Reading a nanobody interface on an archaeal cupin protein

The starting design is a nanobody, modelled lying against a cupin type-2 domain-containing protein from Archaea, with its CDR2 and nearby framework running along the end of the target chain shown.

Target sequence: MDVTNVPSADREESDHPVQVGSPLITDGVENAFDGTTVSAAEVTFRPGERTKFHAHAGVQILYVTGGVGMVGNREEEREVSEGDLVVFEPGEEHWHGTSEDAGSEFSHVYFLAEPDDGELTIQEAP

Starting nanobody sequence: QVQLVESGGGLVQAGGSLRLSCAASGSIDDFKSMGWYRQAPGKQRELVAAIERGNIKAYADSVKGRFTLSRDNAKNTVYLQMNSLKPEDTAVYYCNVYIKGNYWGQGTQVTVSS

Co-folded model of the target and the binder:
């Protein structure tokens, strides 16, 4: 059993290629079960920061912990705020973060359960 | 300190194949990702493919289905098999390891002639 207090966890800028900008990410939780990896951490997007469109091989759930942000797939975009739960299905191309003209930061925890040998597809800008 | 040794670039005709190798030396036990980026003249460096801890493989959608990333854990080496090459794949390909920061190789030129 592992316990992490998210509000007090250390944060680092993320250089992950999925990111636009360098959002802050906590030390998180990652546990491998035979055939599945489960991970969770909090991400904080400052104004102008977001993910690119991407697709995981497993389910991803966001829980909004602070501010107002945007989530989207290829069909729609939605504003989300503290207390909202968001579910992205396996293979769903999606993005999340601040809106283009945001004035404040947006934070959420992600929970991701994916096959160990799963693929992540990231839409690179042309 | 991490050192990256790249090999396998070159000139190839469209439709052809190349295999890139990158061997890491030094301590990479805590790496977050290892893989390949590319940069064409006048463009920004972009992800091609990377292995995250475990076996999760990230691909740019422009190369998915044509390029295959693999890793030899015992050798700390990643390979990029590049099939069905197109002229737009012409770029310098850089090996990358991310730990608490980025480590880059010197780059290897891949040129795909039409």
């Amino acid at each position: 059993m592992d316990v992490t207090n998210v509000p007090s966890a250390d944060r680092e800028e993320s250089d992950h290629p999925v990111q636009v900008g360098s959002p802050l990410i906590t030390d998180g939780v990652e546990n491998a079960f035979d055939g599945t990896t489960v991970s969770a951490a909090e991400v904080t997007f400052r104004p102008g920061e977001r993910t690119k469109f991407h697709a995981h091989a497993g389910v991803q759930i966001l829980y909004v912990t602070g501010g107002v942000g945007m989530v989207g797939n290829r069909e729609e975009e939605r504003e989300v705020s503290e207390g909202d739960l968001v579910v992205f299905e396996p293979g769903e191309e999606h993005w999340h973060g601040t809106s283009e003209d945001a004035g404040s930061e947006f934070s959420h925890v992600y929970f991701l359960a994916e096959p160990d040998d799963g693929e992540l597809t990231i839409q690179e800008a042309p | 300190q991490v050192q990256l040794v790249e090999s396998g670039g070159g000139l190839v005709q469209a439709g052809g194949s190349l295999r890139l190798s990158c061997a890491a030396s030094g301590s990479i036990d805590d790496f977050k990702s290892m893989g390949w980026y590319r940069q064409a003249p006048g463009k920004q460096r972009e992800l091609v493919a990377a292995i995250e801890r475990g076996n999760i493989k990230a691909y740019a959608d422009s190369v998915k289905g044509r390029f295959t990333l693999s890793r030899d854990n015992a050798k700390n080496t990643v390979y990029l098999q590049m099939n069905s090459l197109k002229p737009e794949d012409t770029a310098v390909y850089y090996c990358n390891v991310y730990i608490k920061g980025n480590y880059w190789g010197q780059g290897t030129q891949v040129t795909v002639s039409s």

Residues are numbered sequentially along each chain, not by an antibody scheme. All structures and binding outcomes here are computed predictions, with no experimental measurement behind them.

The nanobody's Ile56, Lys57, Tyr59 and Asp61 form backbone hydrogen bonds along the target from Asp116 to Ile122, much as neighbouring strands pair, and its Lys64 hydrogen-bonds to target Thr121. At a separate target loop, the nanobody's Tyr98, Glu52 and Leu47 meet Asp15, His16 and Pro17, respectively. Each variant is made from the running best, initially this design, and compared with it.

Is predicted binding enhanced by the N55Y variant? No, it is greatly diminished. Asn55 in CDR2 only grazes the target's Asp116, Asp117 and Gly118, and with tyrosine the complex cannot be placed reliably. The ring may be too bulky beside this loop, though such light contacts say little about the cause.

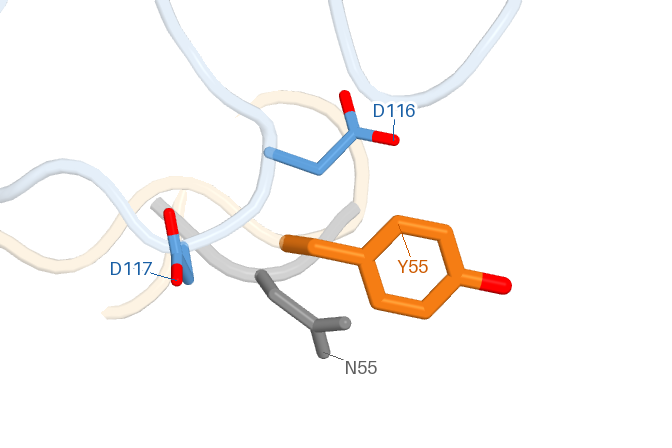
N55Y is shown near target Asp116 and Asp117, with the old side chain gray, the new one orange and the target's residues blue. Each close-up shows one of several predicted models, with close polar atoms joined by dashes; the text follows the consensus of the predictions, so the two can differ.

Is Y59E a neutral change as far as predicted binding goes? No, it is strongly detrimental. Tyr59 in CDR2 rests on target Glu119 while its backbone bonds to target Leu120 and Ile122. Glutamate yields no dependable model, plausibly because it removes the ring and sets one negative charge beside another.

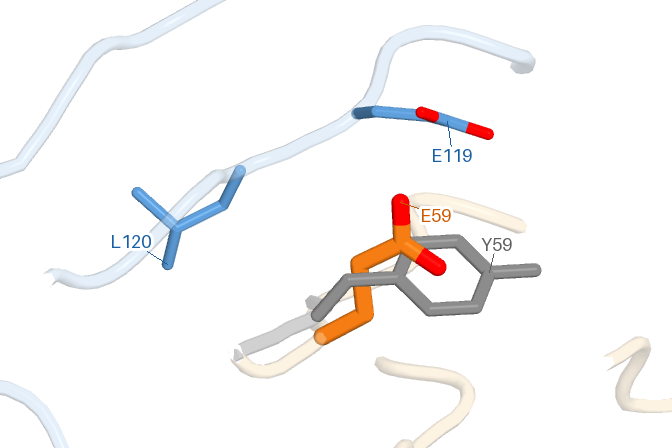
Y59E is shown with target Glu119 and Leu120.

Is the I56F variant a gain, a loss or neutral for predicted binding? A large loss. Ile56 in CDR2 lies against the target's Glu114, Asp116 and Gly118, and with phenylalanine the docking becomes uncertain. A broad, rigid ring probably fits this acidic patch poorly.

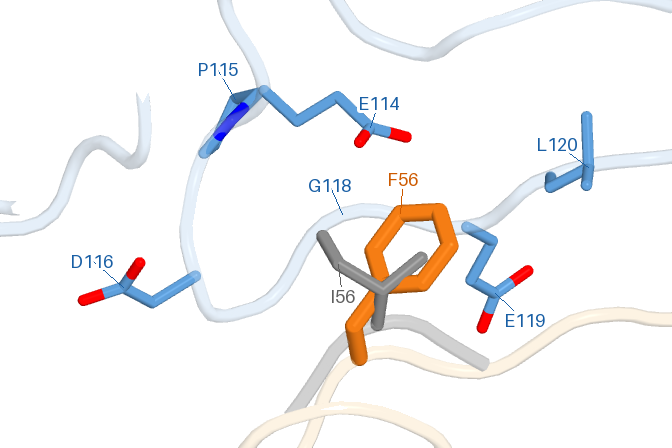
I56F is shown among target Glu114, Asp116, Gly118 and their neighbours.

Does predicted binding drop with the A58S variant? Yes, it drops sharply. Ala58 in CDR2 presses its methyl group against target Leu120, and serine leaves no convincing arrangement of the complex. A hydroxyl is likely costly here, since a leucine side chain offers it no hydrogen-bond partner.

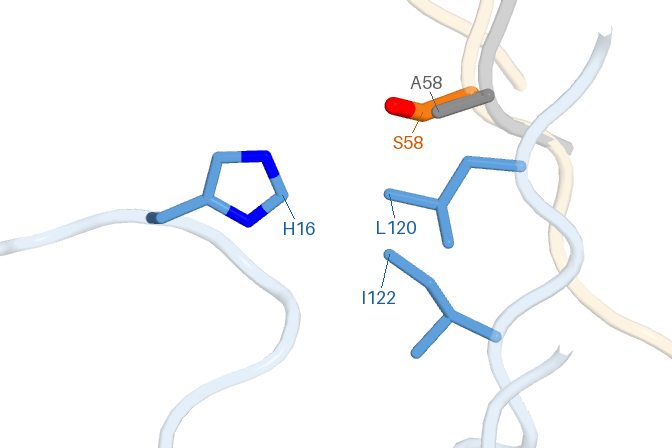
A58S is shown with target His16, Leu120 and Ile122.

Does the I56N variant enhance predicted binding? No, it diminishes it greatly, and no reliable complex emerges. Asparagine presumably gives up isoleucine's hydrocarbon contact with target Glu114, Asp116 and Gly118 without bringing a charge to attract the acids.

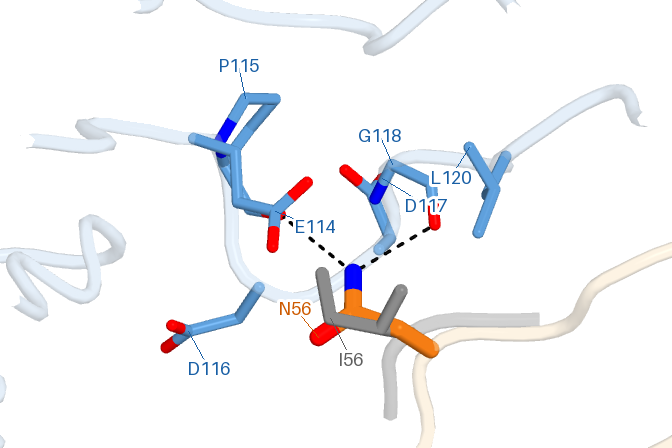
I56N is shown beside target Glu114 through Gly118 and Leu120.

Is the pairing of S33W and R53S neutral for predicted binding? No, it is beneficial. Ser33 in CDR1 has no lasting contact with the target, whereas tryptophan spreads across its Asp15, His16 and Pro17. The nanobody's Leu47 also gains contact with target Ile122. Position 53 in CDR2 stays clear of the target before and after, so the new ring is the likelier cause, though neither replacement is tested alone. Both carry forward in the new running best.

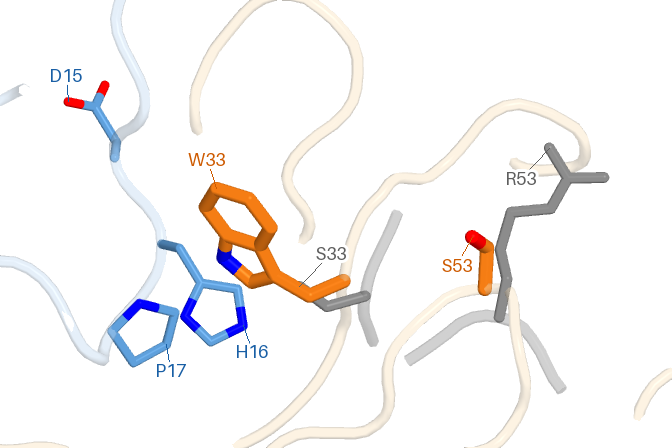
S33W and R53S are shown with target Asp15, His16 and Pro17.

Does Y59D count as a gain, a loss or neutral in predicted binding? A large loss. Aspartate, like glutamate, leaves the complex without a trustworthy model. The same inference applies: an acid is a poor substitute for a ring lying on target Glu119.

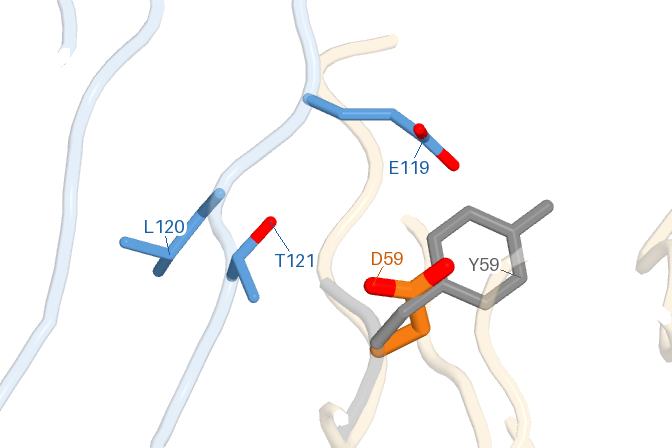
Y59D is shown with target Glu119, Leu120 and Thr121.

Does predicted binding drop when W33N and E52F are made together? Yes, it drops. The nanobody's Asn33 loses the hold that tryptophan has on target Asp15, His16 and Pro17. In CDR2, Phe52 exchanges glutamate's hydrogen bond to target His16 for packing against His16 and Pro17. The loop keeps an aromatic partner, but the exchange as a whole does not pay.

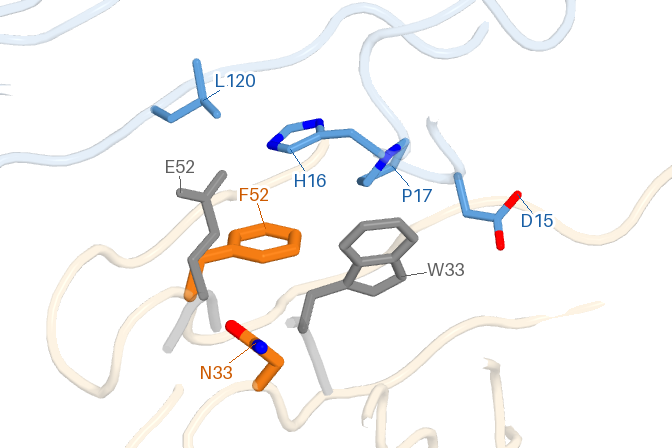
E52F and W33N are shown with target Asp15, His16, Pro17 and Leu120.

Is predicted binding enhanced by the variant carrying G54R and I56V? No, it is essentially unaltered. Gly54 in CDR2 only brushes target Asp116, while arginine forms a salt bridge with target Glu30 and a hydrogen bond to Thr37. The smaller Val56 still meets target Glu114 but no longer packs against Asp116 or Gly118. The effects may cancel, and neither replacement is kept.

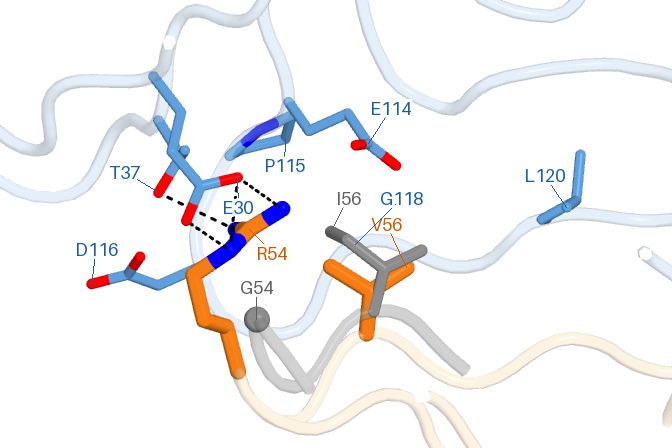
I56V and G54R are shown with target residues including Glu30, Thr37, Glu114 and Asp116.

Is I56R neutral as far as predicted binding goes? No, it is beneficial. Arginine keeps isoleucine's contact with target Glu114 and adds a salt bridge to it, so a flexible, positive side chain appears to suit this acidic patch. Elsewhere, the nanobody's Tyr98 gains a hydrogen bond to target Asp15, while its Lys57 loses the backbone bond to target Gly118. I56R joins the running best.

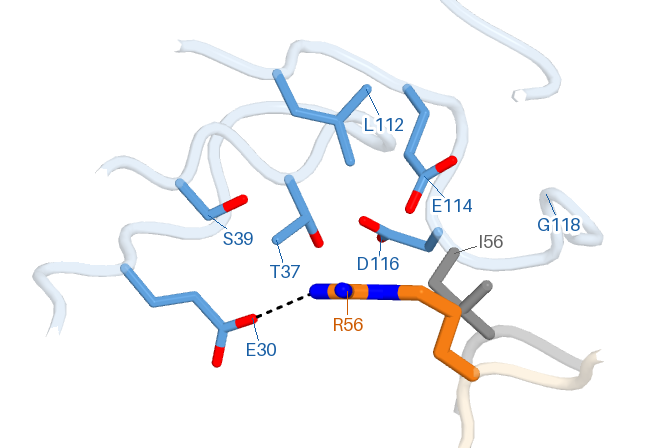
I56R is shown with target residues including Thr37, Glu114 and Asp116.

Is W33A with A58Y a gain, a loss or neutral for predicted binding? A large loss, with no credible docking. Alanine removes the ring covering target Asp15 through Pro17, and tyrosine puts a bulky group where a methyl meets target Leu120. Either could be responsible.

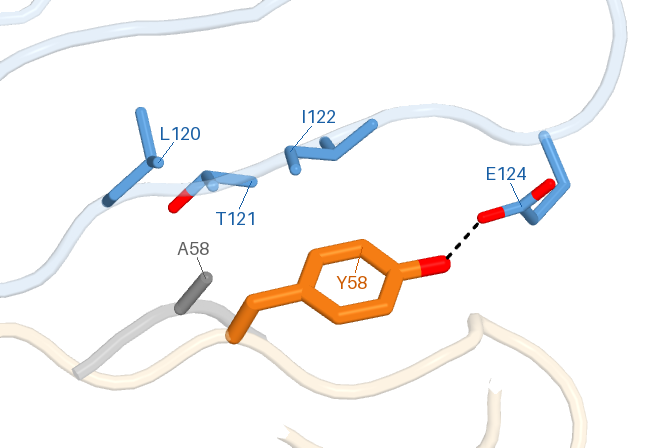
A58Y is shown with target Leu120, Thr121, Ile122 and Glu124.

Does predicted binding drop with W33H and R56N together? Yes, it drops steeply. The nanobody's His33 touches target Pro17 and hydrogen-bonds to the backbone of Asp15, but no longer packs on His16. Its Asn56 only skims the target, without the salt bridge to Glu114. The hydrogen bond to target Asp15 from Tyr98 also goes, and new ones from the nanobody's Asn102 and Asp61, to target Asp15 and Gln123 respectively, evidently do not compensate.

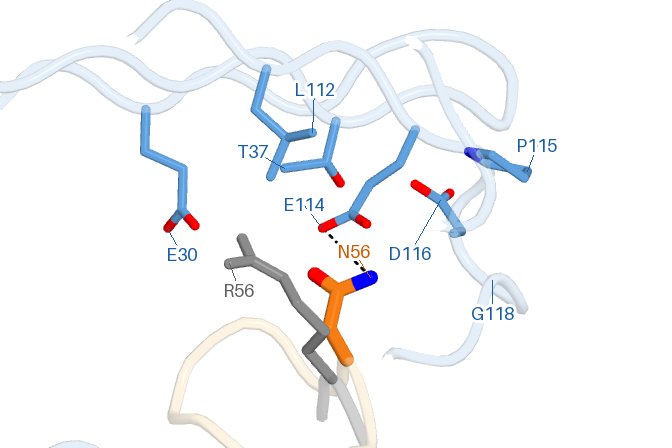
R56N is shown with target residues including Thr37, Glu114, Pro115 and Asp116.

Is predicted binding enhanced by combining Y59N and Y98E? No, it is diminished. The nanobody's Asn59 keeps the backbone pairing and hydrogen-bonds to target Glu119 instead of packing on it. In CDR3, Glu98 replaces tyrosine's packing and hydrogen bond at target Asp15 with a nearby like charge. Both changes are plausible liabilities.

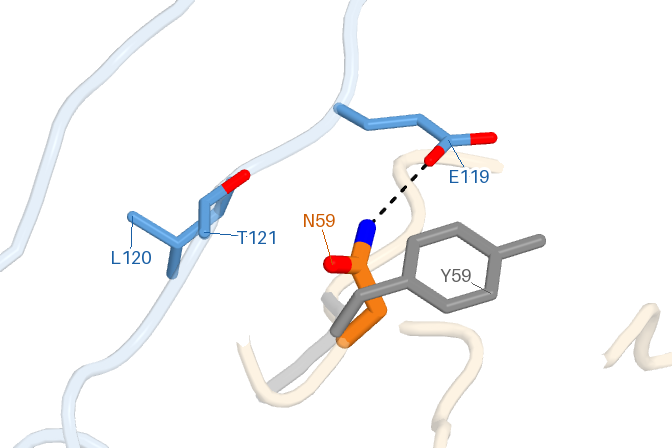
Y59N is shown with target Glu119, Leu120 and Thr121.

Is the combination of W33I and R56F neutral for predicted binding? No, it is severely detrimental, and the nanobody finds no dependable position. Isoleucine offers target Asp15 through Pro17 less surface than tryptophan does, and phenylalanine cannot form a salt bridge with target Glu114. Their shares of the loss cannot be separated.

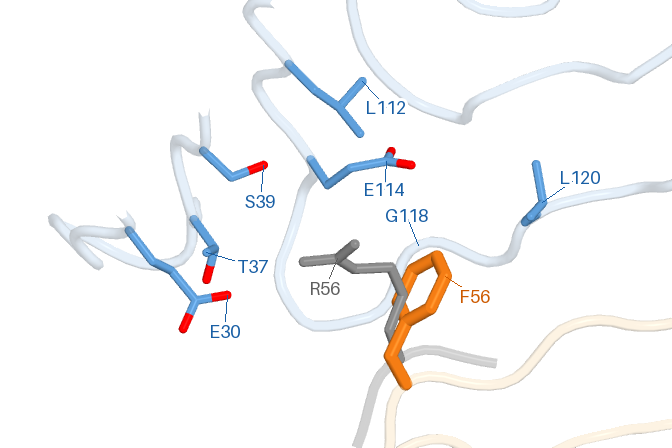
R56F is shown with target residues including Thr37, Glu114, Gly118 and Leu120.

Is Y59N on its own a gain, a loss or neutral for predicted binding? A loss. Asparagine again keeps the backbone pairing and hydrogen-bonds to target Glu119. The nanobody's Lys57 and Asp61 pick up packing on target Glu119 and Thr121, respectively, but its Lys64 stops packing on Thr121 and its Tyr98 loses the hydrogen bond to target Asp15. Tyrosine's broad contact at position 59 seems worth more than a small polar group, although an amide is tolerated better than an acid.

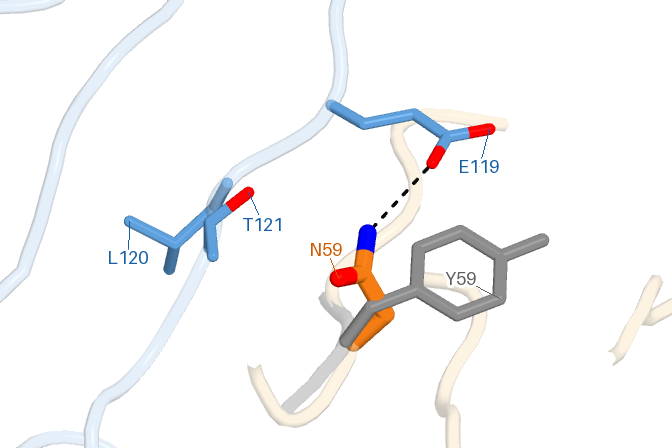
Y59N is shown beside target Glu119, Leu120 and Thr121.

Does predicted binding drop with E52F alone? No, it climbs. The nanobody's Phe52 trades the hydrogen bond to target His16 for packing on His16 and Pro17, this time with Trp33 still present. Its Arg56 also gains hydrogen bonds to target Thr37 and the backbone of Pro115, and packs on Asp116. The earlier loss with W33N therefore probably reflects the missing tryptophan, though that variant also lacks Arg56. E52F joins the running best.

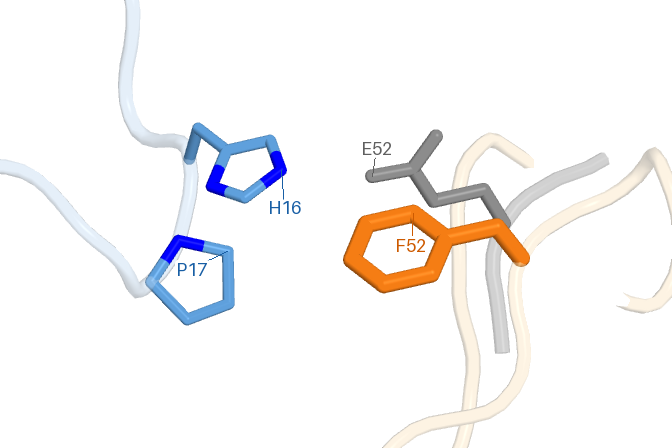
E52F is shown with target His16 and Pro17.

Is predicted binding enhanced by the Y98N variant? No, it is essentially unaltered. Asparagine gives up tyrosine's packing on target Asp15 but preserves the hydrogen bond, suggesting that the ring is dispensable while that bond remains. The running best keeps Tyr98.

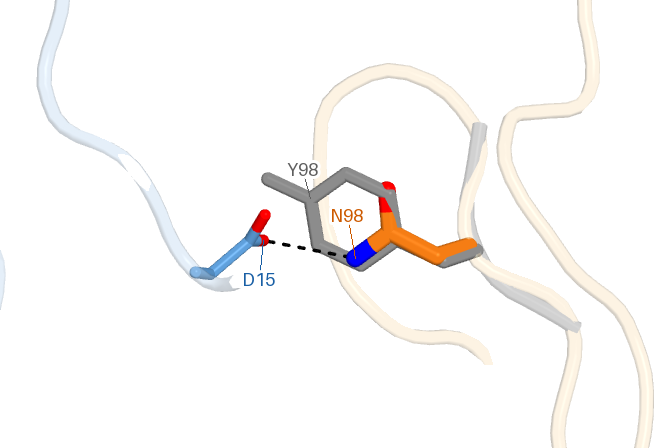
Y98N is shown with target Asp15.

Is Y98I a neutral change for predicted binding? No, it is strongly detrimental. Isoleucine packs on target Asp15 but its side chain cannot hydrogen-bond to it. The nanobody's Trp33 also loses contact with target Asp15 and His16, and its Arg56 loses a salt bridge with target Asp116. Set beside asparagine, this suggests that a hydrogen-bond donor at position 98 helps steady the wider interface.

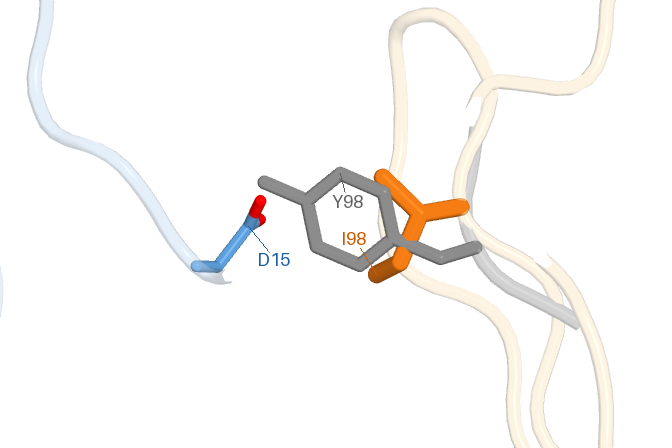
Y98I is shown with target Asp15.

Is W33Y with R56I a gain, a loss or neutral for predicted binding? A large loss. The nanobody's Tyr33 still covers target His16 and Pro17 and hydrogen-bonds to that loop's backbone. Its Ile56 packs on target Glu114 and Gly118 but forfeits arginine's salt bridges and side-chain hydrogen bonds. CDR2 picks up other contacts, while the framework's Glu46 and Leu47 let go of target Glu124. Losing arginine is a likely contributor, but the tyrosine is not tested separately.

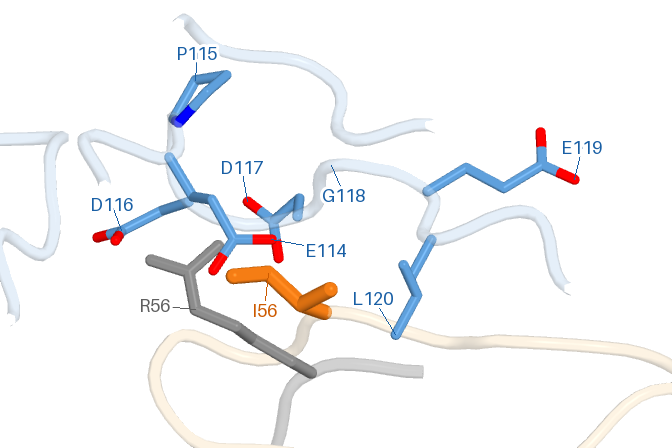
R56I is shown with the target stretch from Glu114 to Leu120.

The best design overall carries S33W, E52F, R53S and I56R. Its interface is modelled with confidence, and it is predicted to bind far better than the start.

Final nanobody sequence: QVQLVESGGGLVQAGGSLRLSCAASGSIDDFKWMGWYRQAPGKQRELVAAIFSGNRKAYADSVKGRFTLSRDNAKNTVYLQMNSLKPEDTAVYYCNVYIKGNYWGQGTQVTVSS

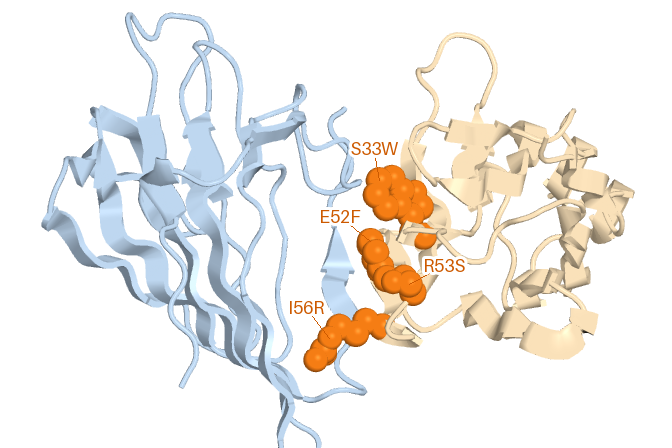
The whole final complex is shown with the target pale blue, the binder pale orange and the side chains that differ from the start as orange spheres.

The predictions favor a binder that pairs its backbone with target Leu120 and Ile122 through positions 57, 59 and 61, supported by its Lys64 at target Thr121 and its Glu46 and Leu47 at target Glu124. Along this stretch they favor a small nonpolar alanine at binder position 58 against target Leu120, and tyrosine at 59 over target Glu119. At binder position 56 they favor arginine, long and positive, to engage target Glu114, Asp116 and Thr37. At the target's Asp15 to Pro17 loop they favor aromatic cover from tryptophan at 33 and phenylalanine at 52, with a neutral hydrogen-bond donor, tyrosine or asparagine, at 98.

They disfavor acids or asparagine at binder position 59, serine at 58, tyrosine at 55, phenylalanine or asparagine at 56, and isoleucine at 98. Every variant that gives up Trp33 is also predicted to bind less well, though always alongside another replacement.